Side-chain swaps in a nanobody against Pam3 gp18

The target was the cyanophage baseplate Pam3 plug gp18 domain-containing protein.

Target sequence: MLQIPLKNLPSQEFQVVLDNQNCTIFVYWRFGLMFLDLTVGDNVVCRGAICRNGASITQFPSLYFRGSLHFWDTQGNQKSPQWDGLADRYVLLYLSEGEEVPLALQY

Starting nanobody, numbered sequentially: QVQLQESGGGLVQAGGSLRLSCAASGNVESTLYFGWYRQAPGKEREFVAAITSGGGTNYADSVKGRFTISRDNAKNTVYLQMNSLKPEDTAVYYCASGFNSYWGQGTQVTVSS

All structures and changes in binding were predicted by computer, and none was measured.

Trial 1. Aspartate in place of Asn58 (CDR2) and of Asn100 (CDR3) was evaluated. This binder was predicted to bind far more weakly than the reference, initially the starting design. Asn58 had hydrogen-bonded to target Thr74, Gln75 and the Asp88 backbone, while Asn100 only grazed the target. No reliable pose emerged. Aspartate lacks asparagine's donor group and might have repelled Asp88, but the two swaps were not separated.

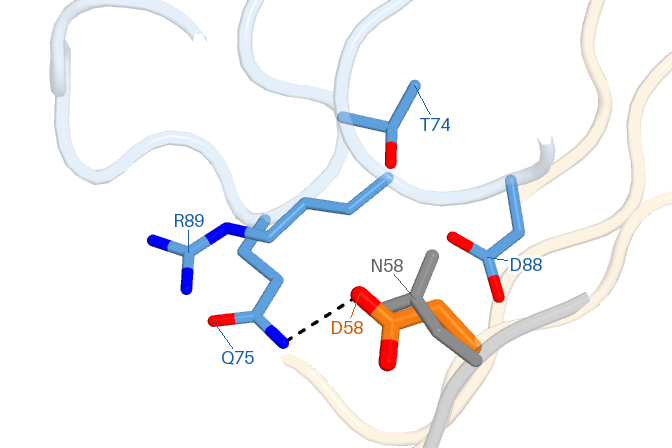
Aspartate in place of Asn58 near target Thr74, Gln75, Asp88 and Arg89, with the old side chain gray, the new one orange and target residues blue. Only one of the repeated predictions is pictured each time, with dashes for its possible hydrogen bonds; some don't hold up in repeat predictions, and the text doesn't count them.

Trial 2. Serine in place of Tyr33 (CDR1), with arginine in place of Ala50 (CDR2), appeared to leave predicted affinity much lower. Both original residues had rested against target Thr74, and Tyr33 also hydrogen-bonded to its backbone. The variant could not be placed confidently. Serine may have been too short, or arginine too bulky.

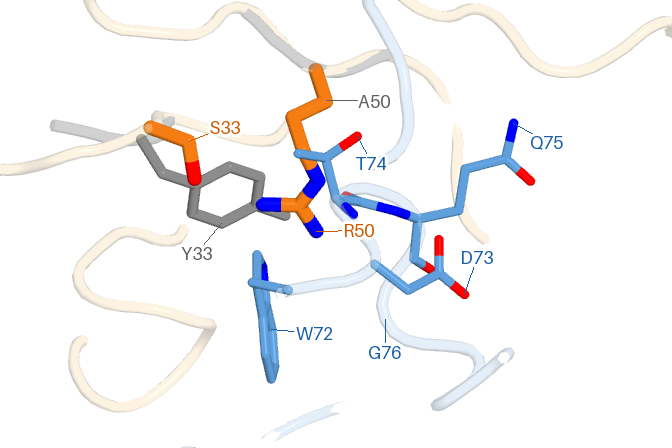
Serine in place of Tyr33 and arginine in place of Ala50, overlaid on the earlier pose near target Trp72, Thr74 and Gln75.

Trial 3. The variant with leucine in place of Ala50 and lysine in place of Phe99 (CDR3), set against the reference, was a far weaker predicted binder. Phe99 had lain against a hydrophobic patch of target Met1, Trp72, Leu93, Pro102 and Leu105, a poor setting for a charge. Leucine may also have crowded target Thr74, although no dependable pose was available to show this.

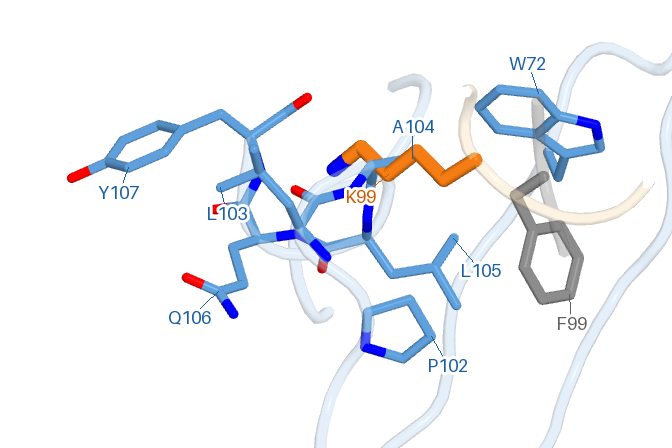
Lysine in place of Phe99, overlaid on the earlier pose near target Trp72, Pro102 and Leu105.

Trial 4. Introducing tyrosine in place of Asn58 gave a large decline in predicted binding. The pose became uncertain with this swap alone. The large ring presumably could not reproduce the compact amide's hydrogen bonds to target Thr74, Gln75 and Asp88.

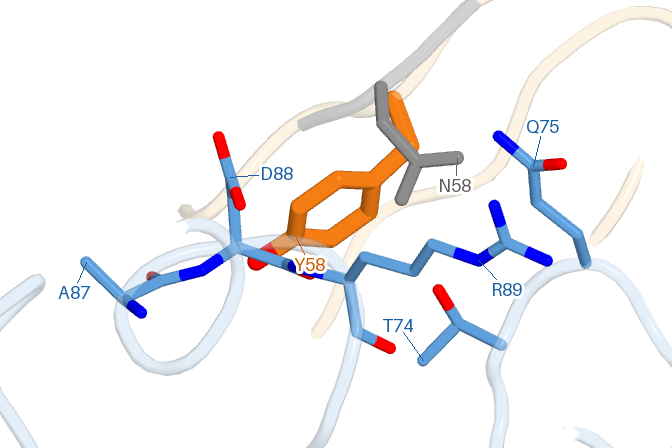
Tyrosine in place of Asn58, overlaid on the earlier pose near target Thr74, Gln75 and Asp88.

Trial 5. Lysine in place of Leu32 (CDR1) was evaluated with phenylalanine in place of Gly56 (CDR2). This binder was expected to bind more weakly than the reference. Lys32 kept leucine's contact with target Met1, and Phe56 met target Gln3, whereas glycine had only brushed target Ala87. Tyr33 gained contact with target Trp72, but Asn58 lost its bond to target Gln75. That loss, or a charge beside nonpolar Met1, may have outweighed the gains.

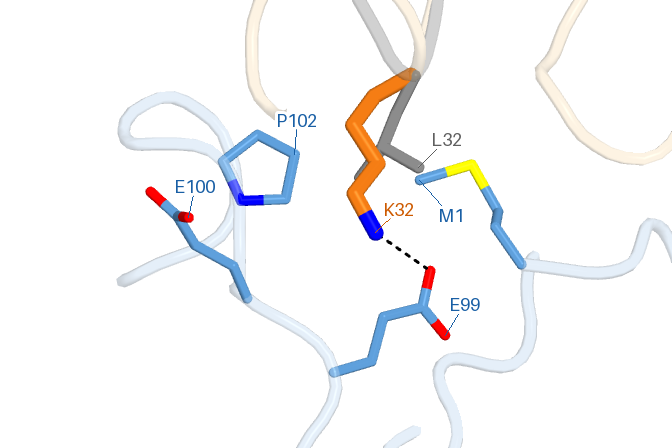
Lysine in place of Leu32 near target Met1, Glu99, Glu100 and Pro102, with the old binder overlaid on the new pose.

Trial 6. Methionine in place of Phe34 (CDR1), with leucine in place of Thr52 (CDR2), seemed to leave modelled affinity lower. Neither residue at position 34 made steady target contact. Thr52 had hydrogen-bonded to target Gln3 and touched Val91; leucine touched both but had no hydroxyl to offer. Tyr33 gained contact with target Trp72, while Ala50 left target Thr74. The missing hydrogen bond was a plausible cause, though an internal effect of Met34 remained possible.

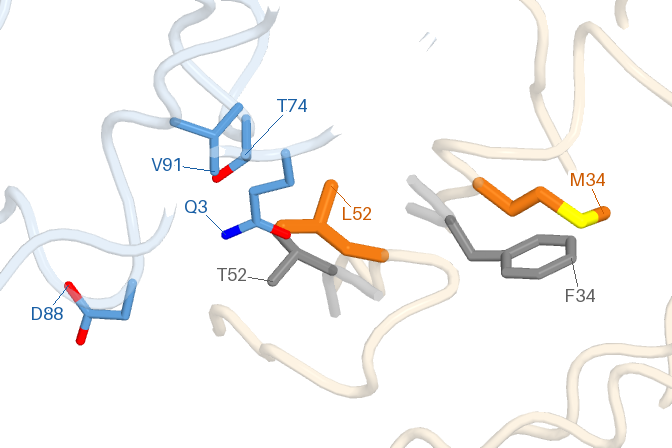
Leucine in place of Thr52 and methionine in place of Phe34, with target Gln3, Thr74 and Val91.

Trial 7. The variant with proline in place of Leu32 was a stronger predicted binder than the reference. Proline retained target Met1 and added Leu93, a strand residue. Tyr33 exchanged its bond to the target Thr74 backbone for packing and a hydrogen bond with Trp72, and the Ser53 backbone bonded to target Gln3. The rigid, nonpolar ring may have seated CDR1 more closely on the hydrophobic patch. This variant became the reference.

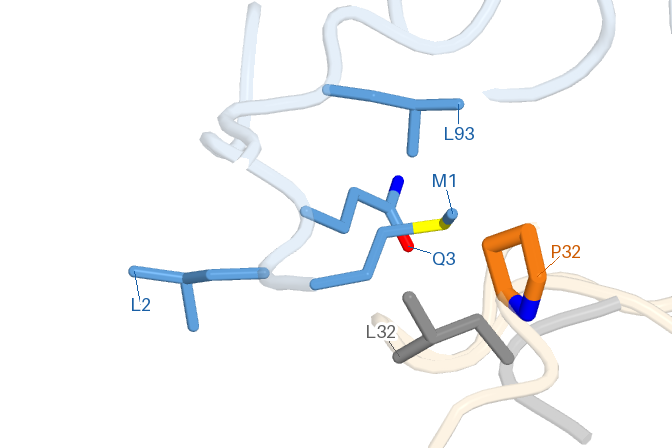
Proline in place of Leu32 near target Met1, Gln3 and Leu93.

Trial 8. Introducing phenylalanine in place of Pro32 and threonine in place of Gly56 improved predicted binding. Phe32 covered target Gln3 as well as Met1 and Leu93. Where glycine had made little contact, Thr56 hydrogen-bonded to target Gln3 and leaned on Asp88. Ser53 lost its bonds to Gln3, and Tyr33 switched its hydrogen bond back to the target Thr74 backbone. Either the broader ring or the new hydroxyl could have helped, and both were carried forward.

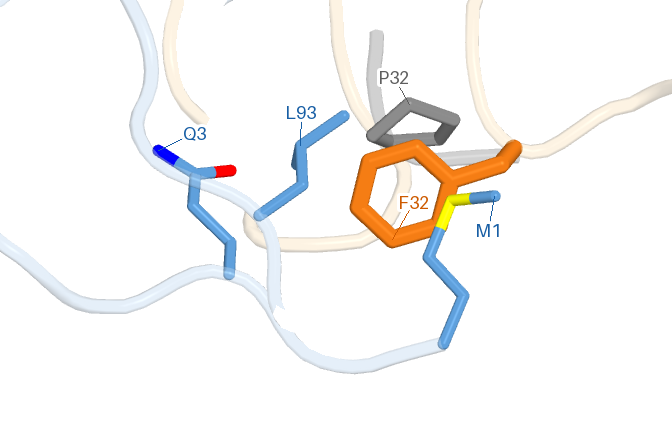
Phenylalanine in place of Pro32 near target Met1, Gln3 and Leu93.

Trial 9. Lysine in place of Phe99 was evaluated alone. This binder was computed to bind far more weakly than the reference. Lysine abandoned the hydrophobic patch for target Gln78. Phe32 picked up target Trp72 and Pro102 but lost Gln3, and Tyr33 lost its bond to target Thr74. These shifts apparently could not replace the ring at position 99, suggesting that lysine alone could have explained trial 3.

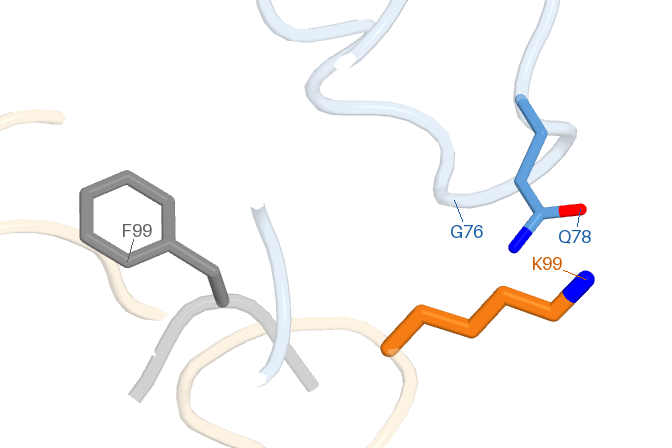
Lysine in place of Phe99 near target Gly76 and Gln78, with the old binder overlaid on the new pose.

Trial 10. Asparagine in place of Thr56 appeared to leave predicted affinity much lower. It kept contact with target Asp88 but hydrogen-bonded to the Ala87 backbone instead of Gln3. Losing the Gln3 bond may have mattered, but so modest an exchange did not explain the size of the decline.

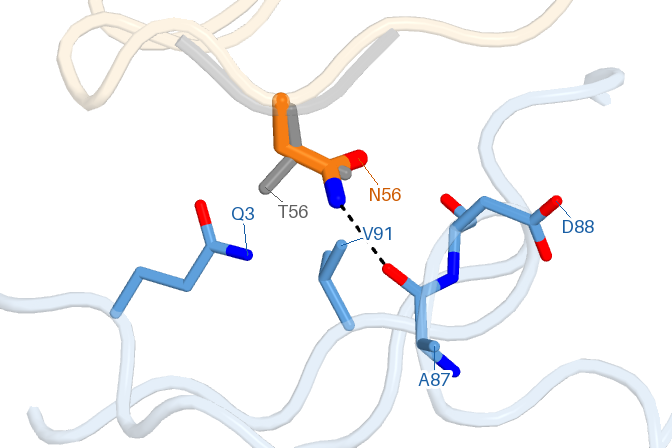
Asparagine in place of Thr56 near target Gln3, Ala87 and Asp88.

Trial 11. The variant with asparagine in place of Thr57 (CDR2) and leucine in place of Asn100 was a stronger predicted binder than the reference. Position 57 still only skimmed target Asp88, whereas Leu100 settled against target Trp72 and Gly76, which asparagine had merely grazed. Asn58 gained bonds to target Thr74 and the Asp88 backbone, Phe99 reached target Ala104, and Thr56 lost contact with Asp88. Nonpolar cover for Trp72 was a likely benefit, although neither swap was tested alone. Both entered the reference.

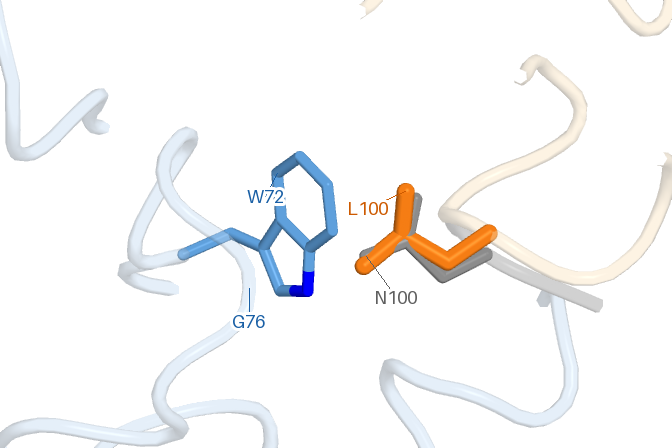
Leucine in place of Asn100 near target Trp72 and Gly76.

Trial 12. Introducing tryptophan in place of Asn58 and aspartate in place of Leu100 brought a steep decline in predicted binding. No trustworthy pose was found. Tryptophan probably fitted poorly where asparagine had bonded to target Thr74, Gln75 and Asp88, and aspartate offered a charge where leucine had covered target Trp72.

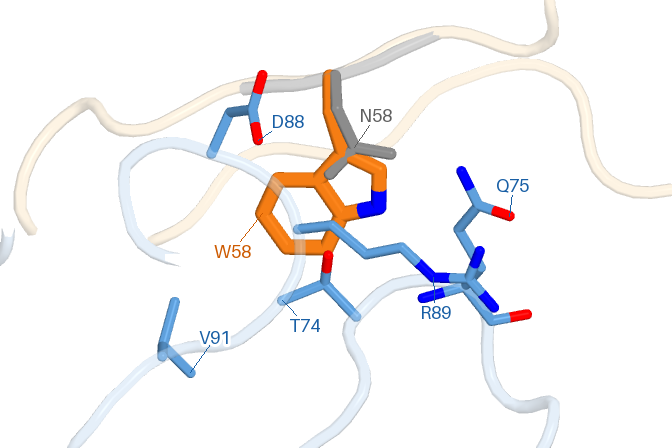
Tryptophan in place of Asn58, overlaid on the earlier pose near target Thr74, Gln75, Asp88 and Arg89.

Trial 13. Threonine in place of Ser101 (CDR3) was evaluated. This binder was predicted to bind about as strongly as the reference. Neither residue held a steady contact with the target, so the extra methyl group presumably had little to act on. Serine was retained.

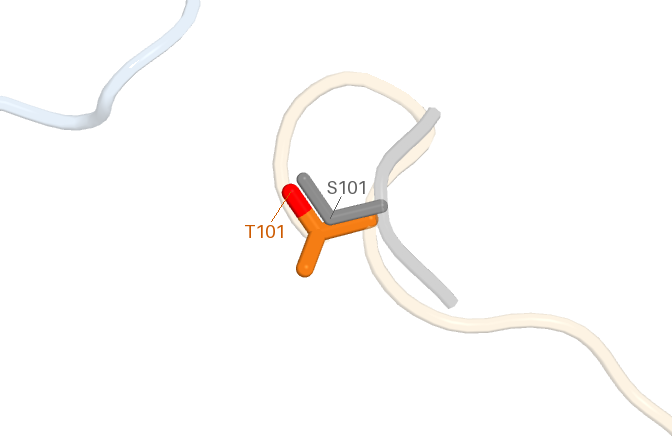
Threonine in place of Ser101, with no target residue near enough to be drawn.

Trial 14. Valine in place of Thr52, with isoleucine in place of Asn58, seemed to leave computed affinity far lower. Val52 lost the hydrogen bond to target Gln3, and Ile58 merely touched target Thr74, giving up asparagine's hydrogen bonds. Phe32 traded target Gln3 for Leu2, while Ala50 and Phe99 lost target Thr74 and Ala104, respectively. Since valine closely matches threonine in shape, the result suggested that filling space could not substitute for polar groups here.

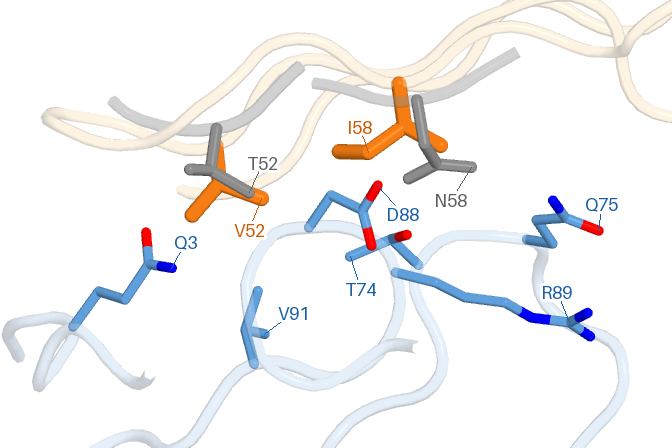
Valine in place of Thr52 and isoleucine in place of Asn58 near target Gln3, Thr74, Gln75 and Asp88.

Trial 15. The variant with serine in place of Gly55 (CDR2) and lysine in place of Asn58 was a much weaker predicted binder than the reference. Its placement was unresolved. Lysine might have paired with target Asp88, but it cannot both donate and accept hydrogen bonds as asparagine does. Gly55 had scarcely touched target Gln3, though serine could have strained the loop.

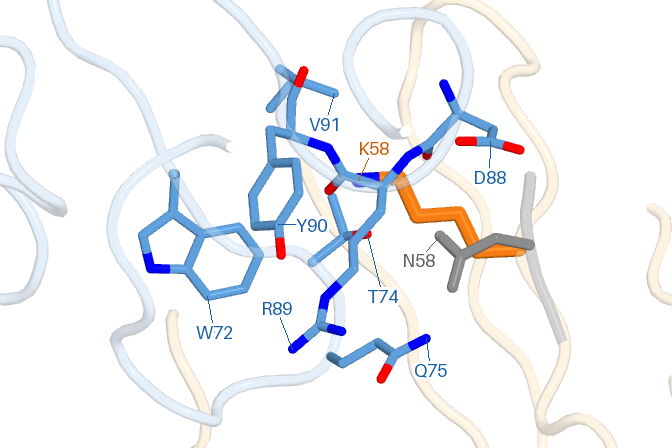
Lysine in place of Asn58, overlaid on the earlier pose near target Thr74, Gln75, Asp88 and Arg89.

Trial 16. Introducing tyrosine in place of Thr56 and phenylalanine in place of Tyr59 (CDR2) gave essentially no shift in predicted binding. Tyr56 gave up the hydrogen bond to target Gln3 but spread over target Gln3, Pro5, Leu86, Ala87, Asp88 and Val91, bonding to the Leu6 and Leu86 backbones. Position 59 stayed in marginal contact with target Gln75. The wider footprint may only have offset the lost bond, and the reference was kept.

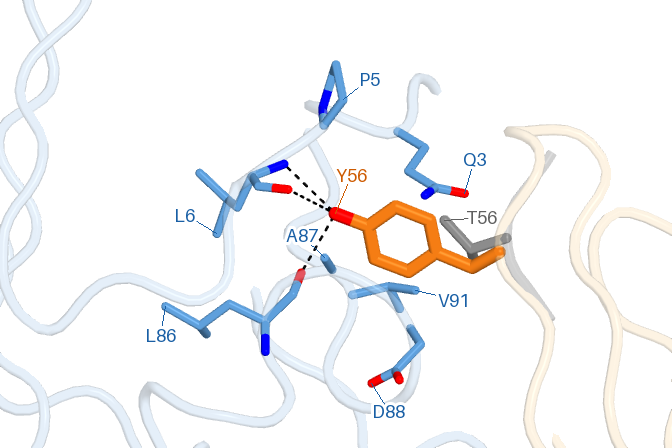
Tyrosine in place of Thr56 near target Gln3, Pro5, Leu6, Leu86 and Val91.

The best design was that of trial 11, differing from the start by Phe32, Thr56, Asn57 and Leu100. It had a confidently modelled interface and was predicted to bind far more strongly than the starting nanobody.

Final sequence: QVQLQESGGGLVQAGGSLRLSCAASGNVESTFYFGWYRQAPGKEREFVAAITSGGTNNYADSVKGRFTISRDNAKNTVYLQMNSLKPEDTAVYYCASGFLSYWGQGTQVTVSS

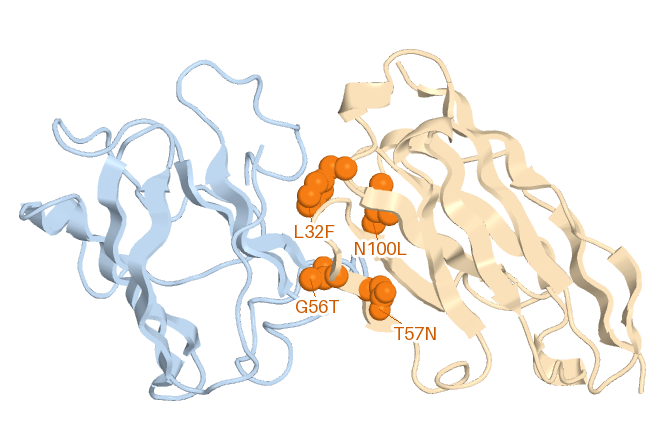
The final complex, with the target pale blue, the binder pale orange and side chains differing from the start as orange spheres.

The predictions favored nonpolar cover for the target patch around Met1, Trp72 and Leu93, supplied by binder Phe99, Phe32 (or proline) and probably Leu100. They also favored small, neutral hydrogen-bonding side chains in CDR2: Asn58 against the target's Thr74, Gln75 and Asp88 loop residues, and Thr52 and Thr56 against target Gln3. Binder Tyr33 and Ala50 flanked target Thr74, while the untested framework residues Tyr37 and Phe47 held target Gln75.

The predictions argued most clearly against replacing Asn58, or placing lysine at position 99 or asparagine at 56. On the weaker evidence of paired swaps, they also disfavored charge at 32 or 100, bulk at 50, a short side chain at 33 and loss of the hydroxyl at 52.